Researcher: The target is the outer membrane lipoprotein Blc from Alphaproteobacteria.

Target sequence: MMNQPILSRLIVAALFVGAGSAQAAAPTAAPAPIKPVDVAKLYRGKWIEIARTPAKITDGCVAGGTEYVAKTGDRIDLIDSCHDQTPAGKLKSIGASGKIVDPGTNAKLHAVYRFLGFIPVTRDYWVLDHDDGYSWFISATADFTNFWIYTRDTHPDPALVKSLVAEGKALGYDVTKLEFPAQP

Starting minibinder: SLNLTEEQKAQLEEFETFMMVFNVPGPEGMLEIFAEAPKDDPEKTALLEEFRKLIEKVMAAQQ

Structure prediction before any mutation:
Amino acid sequence: MMNQPILSRLIVAALFVGAGSAQAAAPTAAPAPIKPVDVAKLYRGKWIEIARTPAKITDGCVAGGTEYVAKTGDRIDLIDSCHDQTPAGKLKSIGASGKIVDPGTNAKLHAVYRFLGFIPVTRDYWVLDHDDGYSWFISATADFTNFWIYTRDTHPDPALVKSLVAEGKALGYDVTKLEFPAQP
Amino acid sequence: SLNLTEEQKAQLEEFETFMMVFNVPGPEGMLEIFAEAPKDDPEKTALLEEFRKLIEKVMAAQQ
Repeated sequence: MMNQPILSRLIVAALFVGAGSAQAAAPTAAPAPIKPVDVAKLYRGKWIEIARTPAKITDGCVAGGTEYVAKTGDRIDLIDSCHDQTPAGKLKSIGASGKIVDPGTNAKLHAVYRFLGFIPVTRDYWVLDHDDGYSWFISATADFTNFWIYTRDTHPDPALVKSLVAEGKALGYDVTKLEFPAQP
Repeated sequence: SLNLTEEQKAQLEEFETFMMVFNVPGPEGMLEIFAEAPKDDPEKTALLEEFRKLIEKVMAAQQ
């Protein structure tokens, strides 16, 4: 069973290991979020990952997104998921406990994932922009190494996607490398 | 060929899910993140080391 997708992806990832961590020009931090987020409108329900930063290991992660579940206070649980290889493929998911760390603006989410149940893996997600109707938002890691465009619609208007990519460029991200995962 | 246990298969699937969903550049990047796990718990340190050996075994077999 050496040809399982897991084994194939680990080999591919090993070929790129040094390039990702040692050779990236360290981007400056993402631009500080300035647009207030309505917690009840953004941090709830499912968002579709329309665009993402490329990585070789994610070539088979498609039709994915994030689901937010509001808890008490400033706590937000999140479930990140995708389908393996095709939109009809096996669902893969990983959950985290999140905390809003910038009260007032509510755009910075500190997430803790627990690999094998005990290994904490943290990420700082910043909402860089969103529309008034909460139909899309632009997200990045605080260190600006990862960038996403999320929409409620699995098939947003291509003109909207083009404008959001242009906004990513205006925010200082190198959008020429963005991937657009397959959708159902 | 590798004769993995069901538990090892589940751990590898979880690891792949982390790398795919997290958009991490590769398995060494994830292992560096894991190196920041608390080191004052010998049982958890041993579990992480066993997982590291599993990843090395899988990578060696697939070259």

Modeller: Every structure and binding outcome here comes from computation, with no experimental measurement behind it.

Researcher: What happens with the binder swaps F34Y in helix 2 and K44R in helix 3?

Modeller: The pair is expected to reduce affinity. Originally, F34 sits against target F115, I119 and V121, and K44 against target F118. A tyrosine hydroxyl may suit that greasy patch poorly, but the candidate cannot be placed reliably, and neither swap is tested alone. The starting design stays.

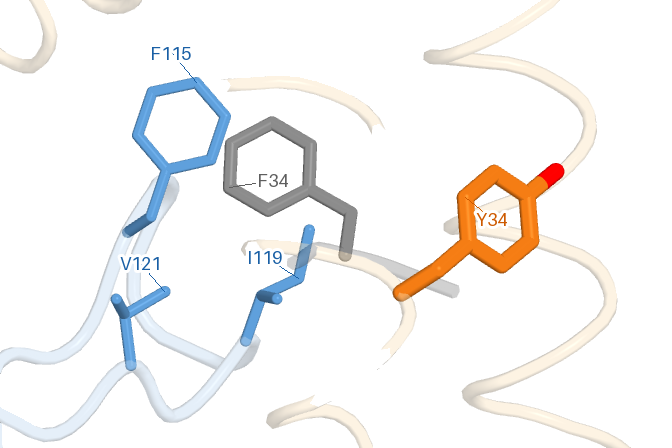
F34Y beside target F115, I119 and V121, with the old side chain gray, the new one orange and target residues blue. Only one of the repeated predictions is pictured each time, with dashes for its possible hydrogen bonds; the discussion ignores those that don't recur across predictions.

Researcher: And V24F with P25H, in the loop after helix 1?

Modeller: Together they are expected to reduce affinity sharply. V24 only grazes target A55 and I57, and P25 has no consistent partner. Added bulk or the loss of proline's rigidity might disturb the loop, though the new binding arrangement is too uncertain to tell. Both are dropped.

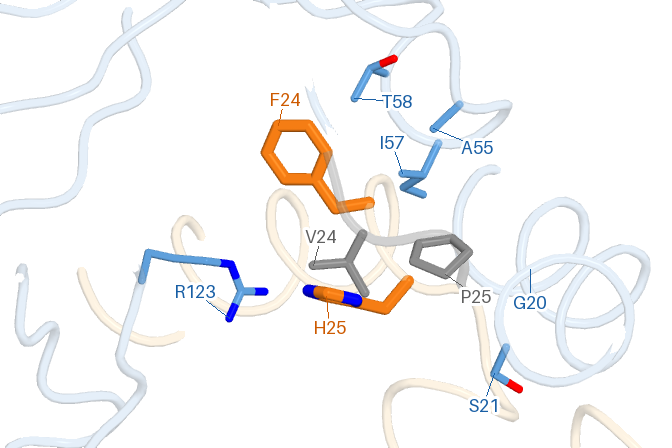
V24F and P25H laid onto the earlier pose, near target A55, I57, T58 and R123.

Researcher: What about T17M in helix 1?

Modeller: This swap is expected to enhance affinity greatly, making the candidate the current lead. Threonine touches target S93 and I94; methionine keeps both and adds K92. A larger nonpolar side chain probably covers this strand better. Elsewhere, binder F22 and L48 gain target T122 and I119 respectively, while binder M20 loses K92 and F51 loses L116.

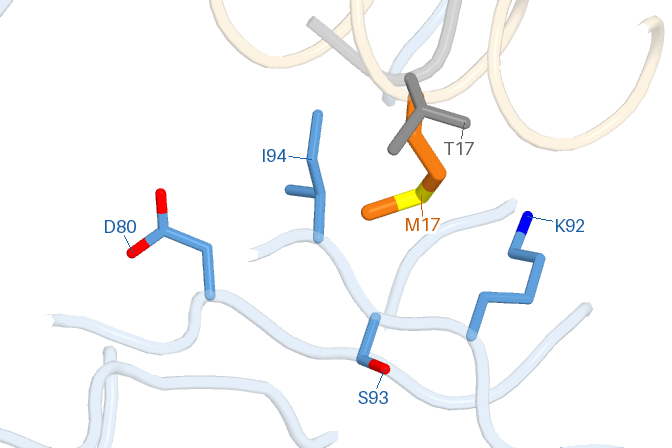
T17M with target D80, K92, S93 and I94.

Researcher: How does its neighbour fare with F18V?

Modeller: A large reduction in affinity is expected, so F18 stays. Its ring lies among target I94, Y113, R114, F115 and V121. Valine loses Y113 and R114, and binder F34 also loses V121. The small branched side chain apparently cannot fill the ring's space.

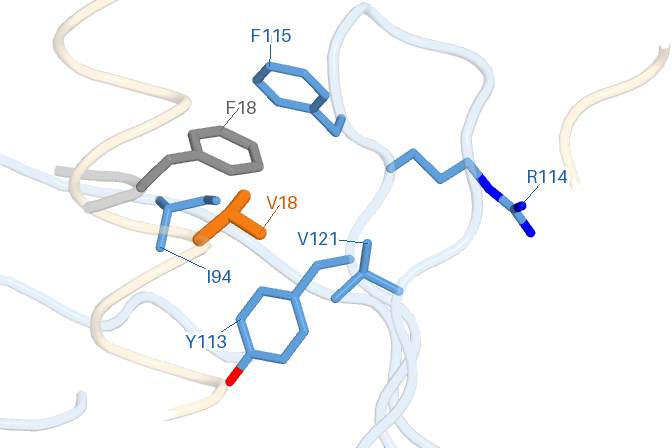
F18V among target I94, Y113, R114, F115 and V121.

Researcher: What does N23Q do, just past helix 1?

Modeller: It is expected to enhance affinity and joins the current lead. Asparagine hydrogen-bonds to target N146; glutamine keeps that bond and also meets target A55. The extra methylene may provide useful reach, although the binder's overall position shifts too.

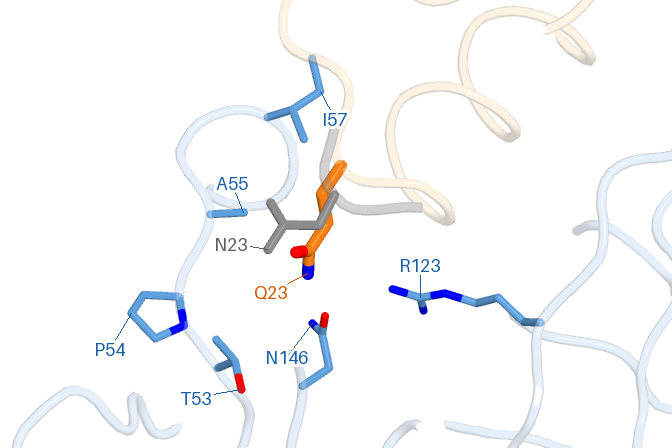
N23Q near target T53, A55, R123 and N146.

Researcher: And M20A, back in helix 1?

Modeller: That is expected to reduce affinity, so methionine remains. M20 rests against target I57, T58 and C61, whereas alanine only brushes I57 and T58, probably leaving the patch underfilled. New contacts elsewhere with target L7, R9 and L10 do not appear to compensate.

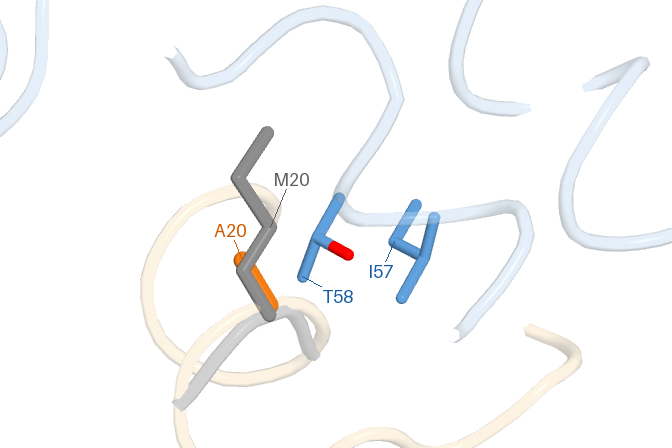
M20A beside target I57 and T58, with the old binder laid onto the new pose.

Researcher: Suppose P38V in helix 2 comes with L47R in helix 3?

Modeller: Enhanced affinity is expected, and both swaps enter the current lead. P38 has no stable contact at this stage, while valine reaches target I119. Arginine retains leucine's contact with target F118, plausibly through its hydrocarbon stem. Binder E14, F15 and E16 also gain contacts with target L116, L10 and R9 respectively. Neither swap can take the credit alone.

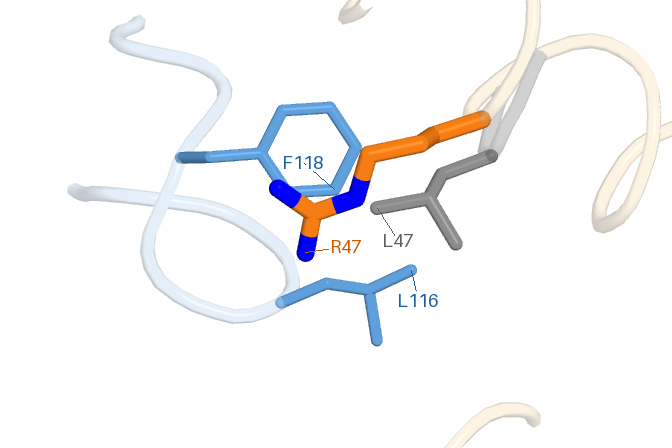
L47R near target L116 and F118, with the old binder laid onto the new pose.

Researcher: What follows from the loop swaps Q23G and P25D?

Modeller: Predicted affinity is about the same, and neither is kept. Glycine gives up the hydrogen bond to target N146 and only skims A55 and I57. Aspartate trades proline's contact with target V17 for A55 and K56, and hydrogen-bonds to the backbone of K56 and I57. The gains and losses may cancel.

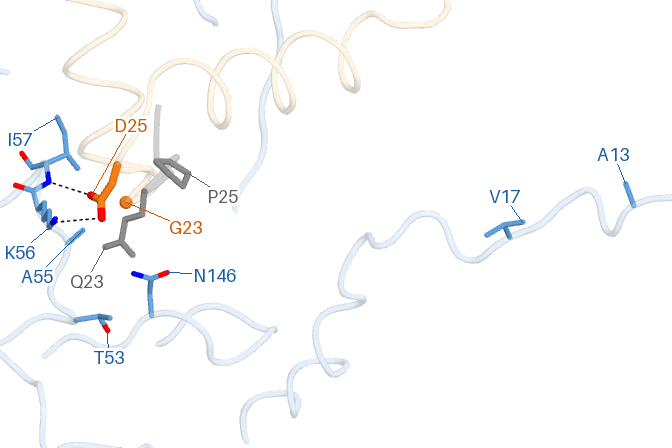
Q23G and P25D with target V17, A55, K56, I57 and N146.

Researcher: How about Q62F, near the end of helix 3?

Modeller: Affinity is expected to hold steady, leaving the current lead in place. Glutamine touches target I11, while phenylalanine finds no lasting partner, which suggests that this contact contributes little.

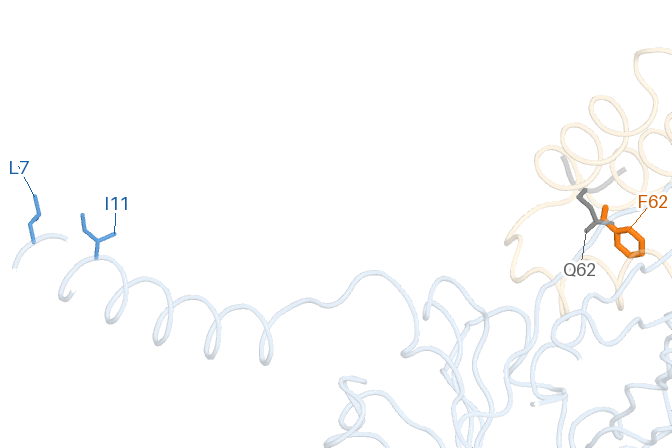
Q62F near target L7 and I11.

Researcher: And E13M in helix 1?

Modeller: Little change in affinity is expected, so E13 stays. Glutamate touches target I6 and forms a salt bridge with K90; methionine merely grazes target K92. The bridge seems dispensable, perhaps because water competes for its charges.

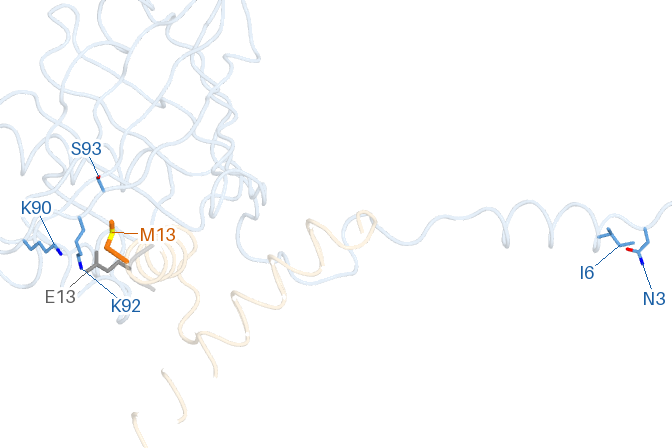
E13M with target I6, K90 and K92.

Researcher: What about E14D with V21L, along the same helix?

Modeller: This combination is expected to reduce affinity and is set aside. Aspartate keeps glutamate's contact with target F115 and its hydrogen bond to the L116 backbone, but loses the packing against L116. Leucine keeps valine's contact with target Y113 and its backbone hydrogen bond to R123, adding packing against I94 and R123. Shorter reach at 14 or crowding at 21 could be responsible.

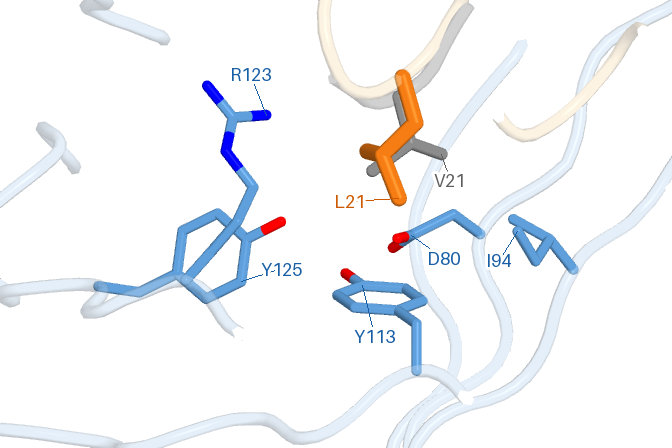
V21L among target I94, Y113, R123 and Y125.

Researcher: What does V38I do in helix 2?

Modeller: It is expected to leave affinity much as it is, and valine stays. Both side chains meet target I119, so the extra carbon seems to offer little. Elsewhere, binder E14 loses its packing against target L116.

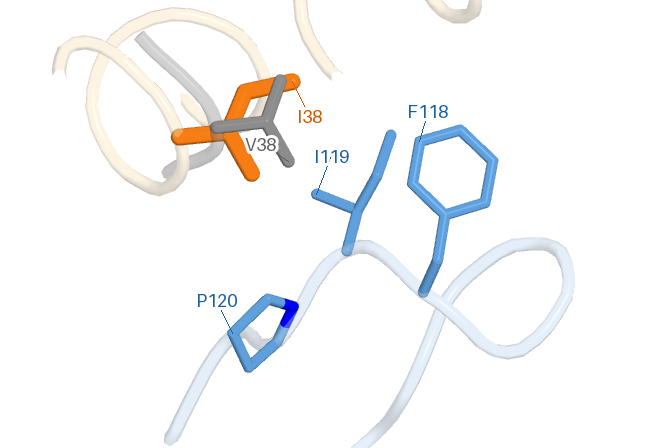
V38I beside target F118, I119 and P120.

Researcher: And M17I in helix 1?

Modeller: Predicted affinity roughly matches that of the current lead, which keeps methionine. Isoleucine holds target K92 and I94 but loses S93, while binder E16 gains a salt bridge to K92. Methionine and isoleucine both reach K92, unlike threonine, so nonpolar bulk may matter more than exact shape.

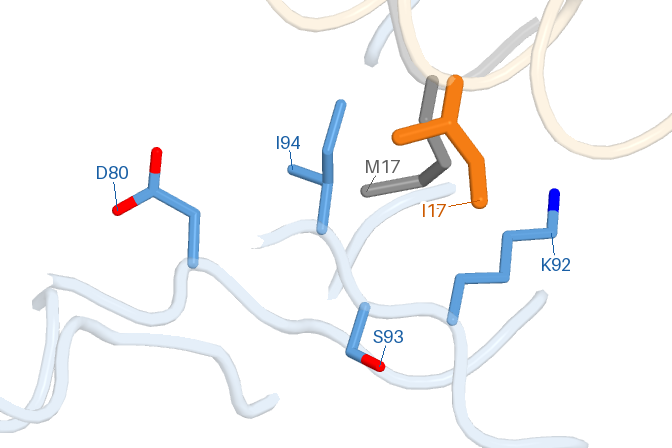
M17I with target D80, K92, S93 and I94.

Researcher: How does F15R, also in helix 1, turn out?

Modeller: It is expected to reduce affinity greatly, so F15 remains. The ring lies against target L10 and F115, while arginine makes no persistent contact, its charge probably ill suited to those hydrophobic neighbours. The binder shifts: E16 loses its salt bridge and packing with target R9, and F18 loses target I94, although Q23 gains a hydrogen bond to the target's T53 backbone.

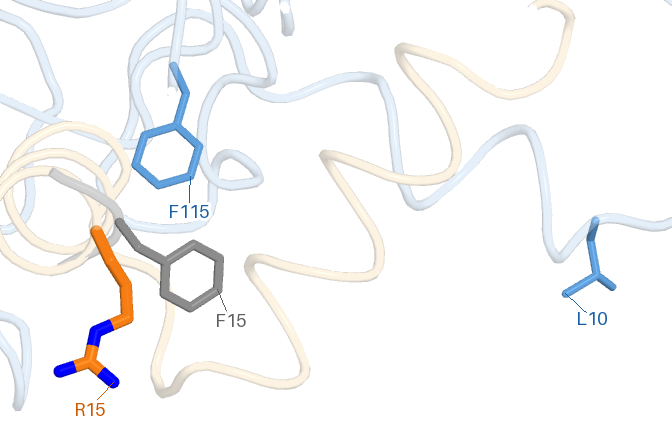
F15R beside target L10 and F115.

Researcher: And E16Q, one position along?

Modeller: Essentially unchanged affinity is expected, and the swap is not adopted. Glutamate lies against target R9 and forms a salt bridge with it. Glutamine instead hydrogen-bonds to the R9 backbone and touches L10, possibly an even exchange. Binder P27 also loses target A14.

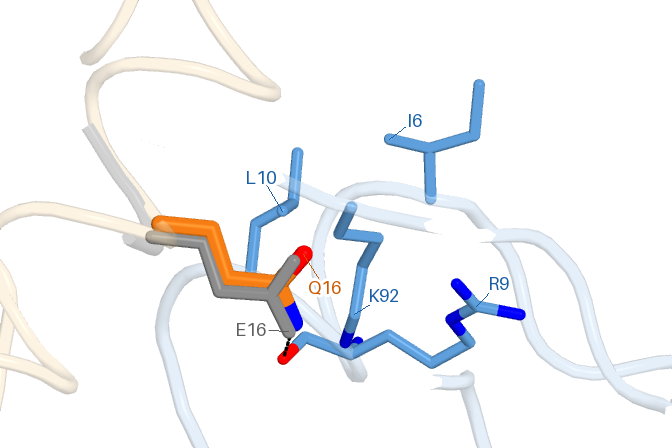
E16Q near target I6, R9, L10 and K92.

Researcher: Which design comes out best overall?

Modeller: The one carrying T17M, N23Q, P38V and L47R. Together these swaps are expected to enhance affinity greatly over the start, and the interface is predicted with confidence.

Final sequence: SLNLTEEQKAQLEEFEMFMMVFQVPGPEGMLEIFAEAVKDDPEKTARLEEFRKLIEKVMAAQQ

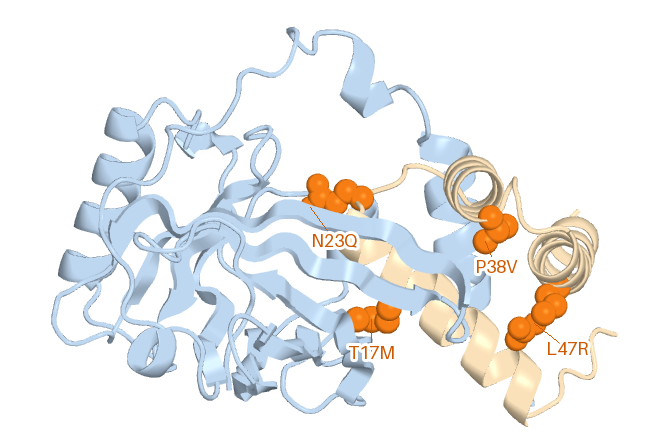
The final complex, with the target pale blue, the binder pale orange and the side chains changed by T17M, N23Q, P38V and L47R as orange spheres.

Researcher: So what does this target want from a binder?

Modeller: The predictions favor a hydrophobic face on binder helix 1. That means aromatic F15 against target L10 and F115, aromatic F18 among target I94, Y113, F115 and V121, methionine or isoleucine at 17 beside target K92 and I94, and a long side chain like M20 at target I57, T58 and C61. At binder position 23, they prefer glutamine to asparagine. Binder F34, V38 and R47 cover the target's F115 to V121 stretch, though their support comes only from paired swaps. Binder positions 13, 16 and 62 look more forgiving.

They disfavor shrinking binder F18 or M20 and putting arginine at 15, along with the pairs F34Y with K44R, E14D with V21L, and especially V24F with P25H.